User: The target is a nuclear transport factor 2 family protein from Flavobacteriaceae.

Target sequence: MLGCQQSSIESVDTSAGFILDGPNKNSNYALGSNQAAELAVSFSNAFVNKDYNFMSKENFRDSMFFYPEKGLEKLVFDLDTGISLIKSMHAPYDSITRTIEEVIPLIPSYDNTLNKIMLSFTENRYTKDGSIETYRFFEQHYIQDNKIIGVRKWVQSE

Starting minibinder: RRRFRASDDDEEHVLRFRVEDGGEPFDVVVVIRFDRENPGRFRLVVFDDDDDDDDEFEEIDVDSSPSFSWDDLLRLIQEMIRALRERR

Advisor: All structures and binding outcomes here come from a structure prediction model, and none is measured in an experiment.

User: The first trial makes L15→F and R16→G in the binder's first strand. What happens?

Advisor: L15 rests against target T81, S84 and L85, while the backbone of R16 hydrogen-bonds to T81. The pair is predicted to be deleterious, so the starting design remains the template, the best design so far. No reliable bound arrangement emerges. Phenylalanine may be too bulky for this spot, or glycine may loosen the strand.

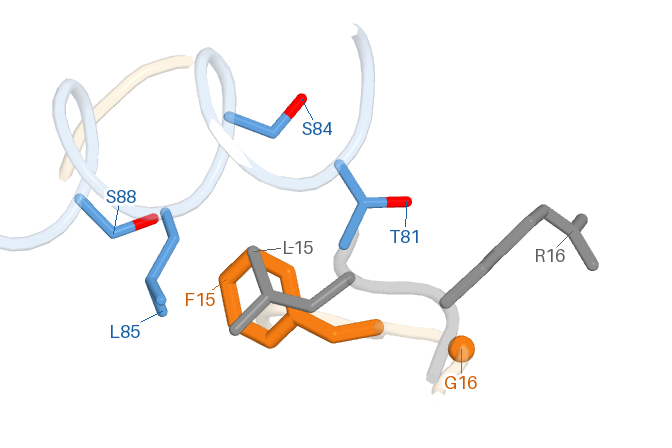
L15→F and R16→G beside target T81, S84, L85 and S88, with old side chains gray, new ones orange and target residues blue. Each close-up shows one of several predicted models, with close polar atoms joined by dashes; a bond that most other predictions lack is treated as absent in the text.

User: What about E11→D and E20→Q?

Advisor: Binder E11, in the first strand, grazes target A91, and loop residue E20 lies against target V76. The predicted effect is neutral, and the template stays. D11 makes no lasting contact, while Q20 keeps V76 and adds a backbone hydrogen bond with target K74. That bond brings no evident gain.

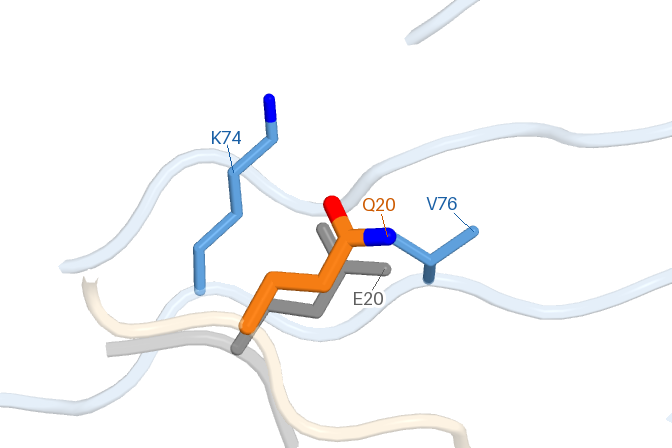
E20→Q with target K74 and V76.

User: How do H13→E and D21→N fare?

Advisor: H13, in the binder's first strand, touches target K87 and S88. Loop residue D21 sits against target E73, close to a like charge. These substitutions are predicted to be neutral and are not kept. E13 hydrogen-bonds to target S84 and still touches K87, while N21 bonds to the backbone of target L72 and meets E73 and K74. The new polar contacts may only repay the cost of shedding water.

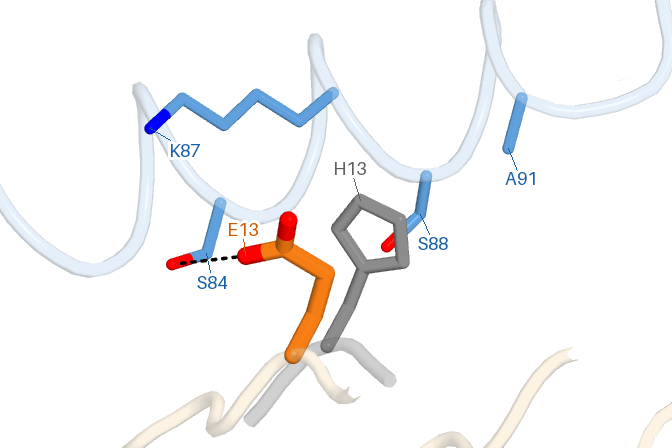
H13→E among target S84, K87, S88 and A91.

User: And R16→Y with R18→I, both in the first strand?

Advisor: Both arginines hydrogen-bond through their backbones, R16 to target T81 and R18 to the backbone of target V76. The prediction is neutral, leaving the template unchanged. Y16 and I18 preserve both bonds, which probably explains the tolerance, since very different side chains can ride on the same strand backbone.

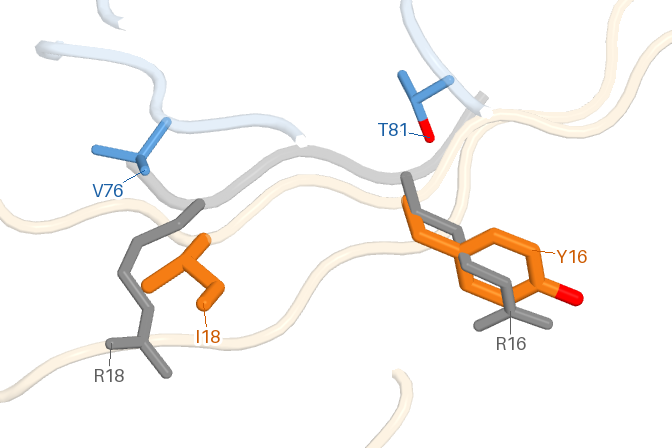
R16→Y and R18→I with target V76 and T81.

User: What do P39→L and Q78→N do?

Advisor: Binder loop residue P39 touches target K128. Q78, in the binder's helix, meets target L72, E73 and L75 and hydrogen-bonds to the E73 backbone. This trial is predicted to be neutral, so neither substitution carries forward. L39 adds target P92, and the shorter N78 loses L75 but keeps the hydrogen bond. Either amide seems able to serve here.

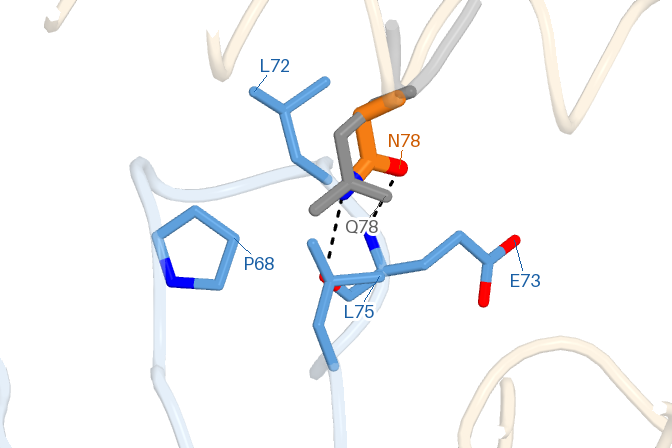
Q78→N near target P68, L72, E73 and L75.

User: What follows from F34→K and L74→D?

Advisor: F34, in the binder's second strand, lies on target S88 and A91, and helix residue L74 contacts target F66. Together the substitutions are predicted to be strongly deleterious, and the template stands. The binder can no longer be placed with confidence. Burying charges where hydrophobic side chains sat is a likely cause, though the two effects cannot be separated.

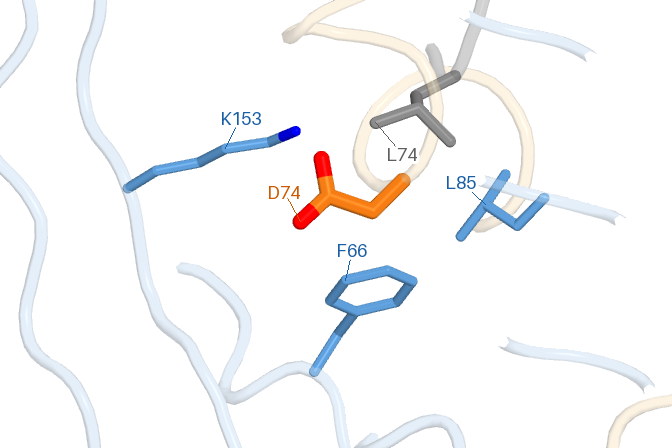
L74→D with target F66, L85 and K153.

User: How about R16→Q and F34→D?

Advisor: Binder R16 supplies the backbone bond to target T81, and F34 covers target S88 and A91. A deleterious effect is predicted, and the pair is dropped. Q16 retains its bond, but D34 has no stable partner, and binder H13 loses target K87. Since position 16 tolerates tyrosine, the swap of a ring for an acid at 34 is the likelier cause.

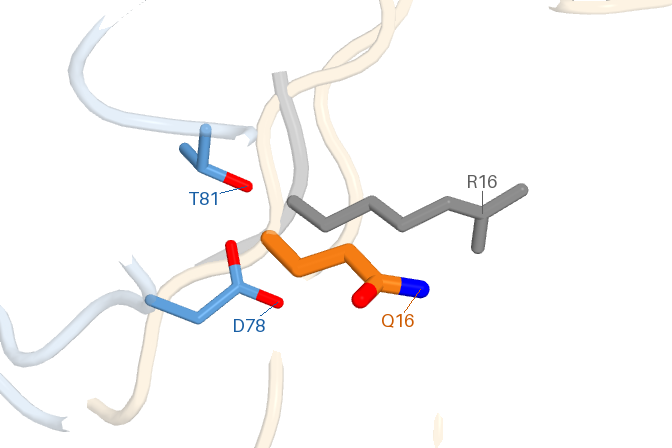
R16→Q beside target D78 and T81.

User: What happens with L15→S and S69→L?

Advisor: Binder L15 sits against target T81, S84 and L85, and loop residue S69 touches target Y135. The combination is predicted to be strongly deleterious and is discarded. There is no dependable complex to inspect. Serine is plausibly too small and polar to replace leucine against the target helix, although L69 could also interfere.

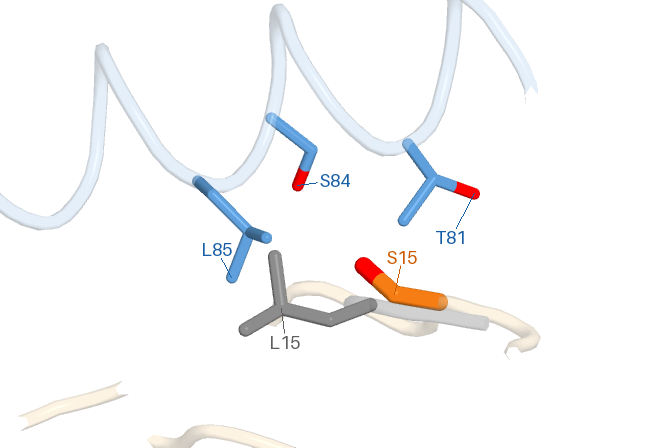
L15→S facing target T81, S84 and L85.

User: And E20→S with R85→W?

Advisor: Binder E20 touches target V76, while R85, late in the helix, forms a salt bridge with target E73. The predicted outcome is neutral, so the template holds. Neither new residue engages the target steadily, suggesting that both original contacts are dispensable in this design.

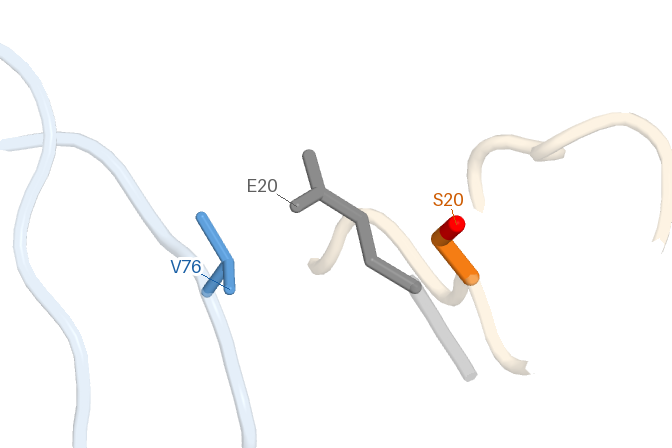
E20→S next to target V76.

User: What comes of F17→L and D21→R?

Advisor: F17, in the binder's first strand, contacts target L75, F77 and T81, and D21 places its negative charge beside target E73. This pair is predicted to be beneficial, and both substitutions enter the template. L17 keeps L75 and F77, while R21 lies against E73 without a salt bridge. Elsewhere, binder E20 gains a salt bridge to target K74, binder W70 a backbone hydrogen bond to target Y93, and binder L74 a contact with target L72.

Relief of repulsion may help, but D21→N also removes the charge and belongs to a neutral trial. The smaller leucine may therefore contribute by letting the binder settle differently. Neither substitution is tested alone.

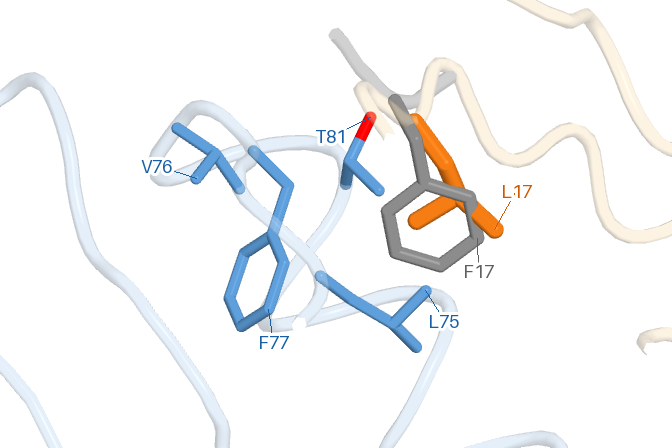
F17→L with target L75, V76, F77 and T81.

User: On that template, what do V19→S and F34→L do?

Advisor: V19, in the binder's first strand, leans on target E73, and F34 on target S88 and A91. The prediction is strongly deleterious, so neither is retained. S19 adds a hydrogen bond to E73, but L34 only brushes A91. Binder L17 loses target L75, and binder L74 loses target P68 and L72. Leucine may lack the ring's reach, and serine may support the strand less well than valine.

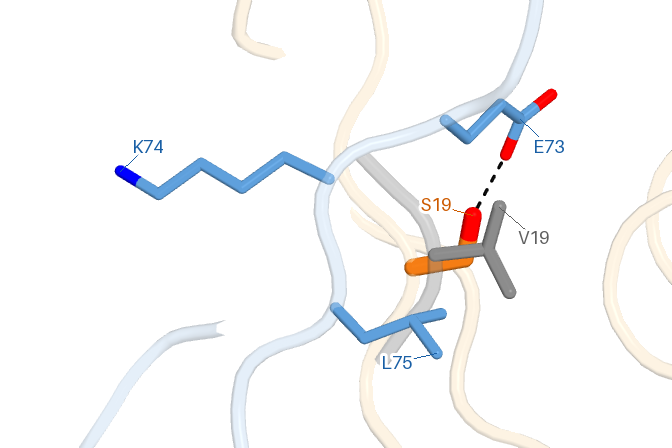
V19→S alongside target E73, K74 and L75.

User: What about R21→N and W70→V?

Advisor: Binder R21 touches target E73. W70, at the start of the helix, spreads over target L85, S88 and M89, and its backbone bonds to target Y93. The substitutions are predicted to be deleterious, and the template is unchanged. N21 still touches E73, while V70 meets target M89, Y93 and R125 but gives up L85, S88 and the hydrogen bond. Valine probably cannot fill the space that tryptophan leaves, though N21 may share the blame.

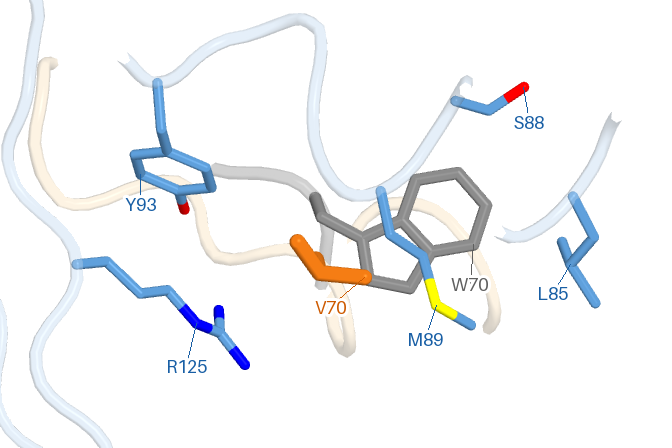
W70→V among target L85, S88, M89, Y93 and R125.

User: How does the binder respond to L15→R and D71→E?

Advisor: L15 nestles against target T81, S84 and L85. Helix residue D71 forms a salt bridge with target R125 and lies near the like-charged target E69. A strongly deleterious effect is predicted, and the pair is set aside. No trustworthy binding geometry results. Because E71 conserves the charge, the likelier problem is a long, charged arginine in the leucine's site.

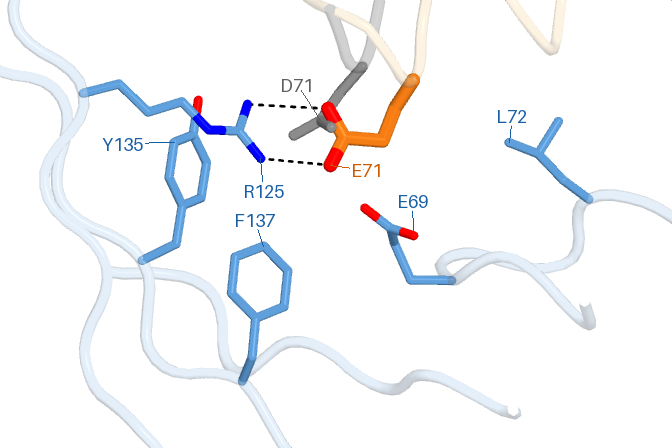
D71→E with target E69, L72, R125, Y135 and F137.

User: What is predicted for H13→F and G40→R?

Advisor: In this template, binder H13 touches target K87 and S88 and hydrogen-bonds to the backbone of target S84. Loop residue G40 has no regular partner. The pair is predicted to be strongly beneficial and joins the template. F13 gives up the hydrogen bond but covers K87, S88 and now target A91. Binder W70 gains hydrogen bonds to the side chain and backbone of target S88, binder R75 forms a salt bridge with target E69, and binder D71 no longer sits close to that acid.

A hydrophobic ring plausibly suits this face of the target helix better than histidine. R40 makes no consistent contact, which points toward F13, but an indirect contribution remains possible.

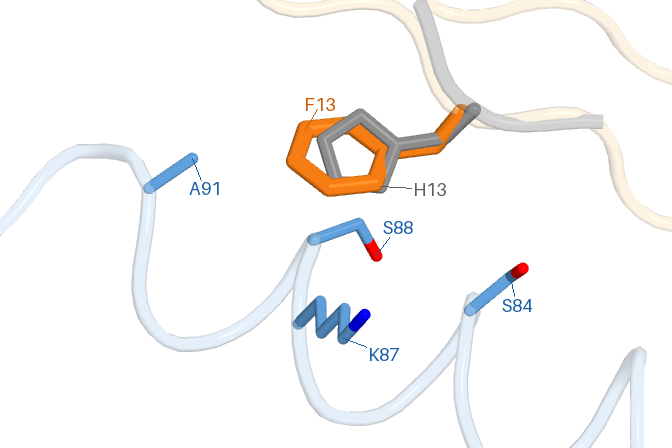
H13→F against target S84, K87, S88 and A91.

User: And P66→N with W70→V?

Advisor: Binder loop residue P66 skims target D129. W70 contacts target L85, S88 and M89, with hydrogen bonds to S88 and Y93. This trial is predicted to be strongly deleterious, so the template stays. N66 finds no steady partner, and V70 touches only target M89 and R125, with none of those bonds. The penalty may exceed that of the earlier valine trial because tryptophan now has more bonds to lose, or because removing proline loosens the loop.

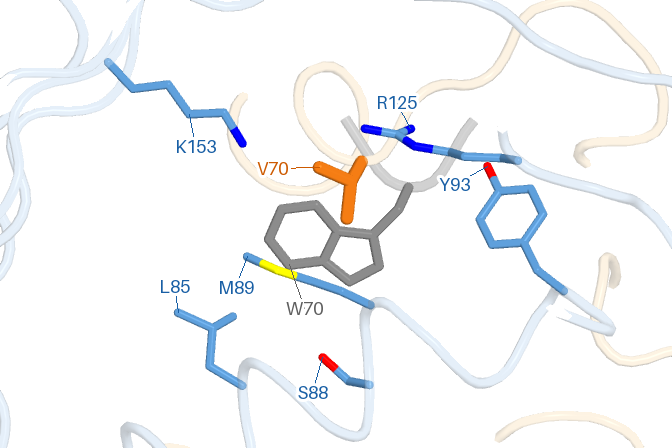
W70→V with target L85, S88, M89, Y93, R125 and K153.

User: Which design is best overall, and what does this target want from a binder?

Advisor: The best design carries H13→F, F17→L, D21→R and G40→R. It is predicted to be far better than the start, with a confidently modelled interface.

Final sequence: RRRFRASDDDEEFVLRLRVERGGEPFDVVVVIRFDRENPRRFRLVVFDDDDDDDDEFEEIDVDSSPSFSWDDLLRLIQEMIRALRERR

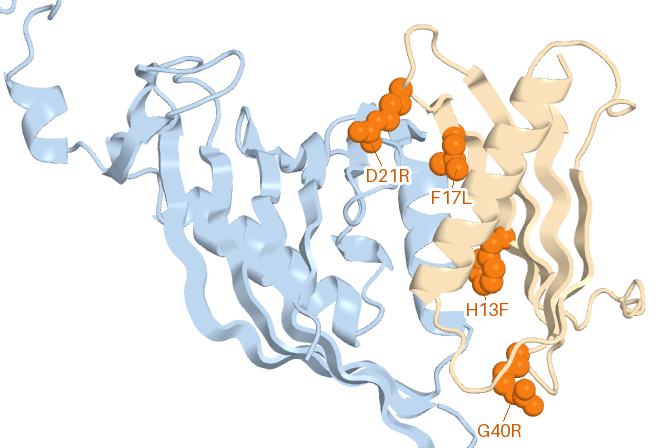
The whole final complex, with the target pale blue, the binder pale orange and side chains that differ from the start as orange spheres.

The predictions favor a hydrophobic face on the binder's first strand, with F13 and L15 along the target helix from T81 to A91, and L17 on target L75 and F77. Backbone hydrogen bonds from binder positions 16, 18 and 20 hold this edge, and those positions accept varied side chains. They also favor aromatic rings at binder 34, against target A91 and P92, and at binder 70, where tryptophan combines broad contact with hydrogen bonding. Binder L74 adds hydrophobic contact with target P68 and L72.

Around this core, complementary charges appear to suit the target: binder D71 pairs with target R125, binder R75 with target E69, and binder R82 with target E73, which binder R21 also touches.

The predictions argue against replacing binder L15 or F34, even with the other hydrophobic residues tried, and against shrinking W70. Glycine at 16, serine at 19 and an acid at 74 also deserve caution. Every trial pairs two substitutions, so these preferences for single positions remain inferences.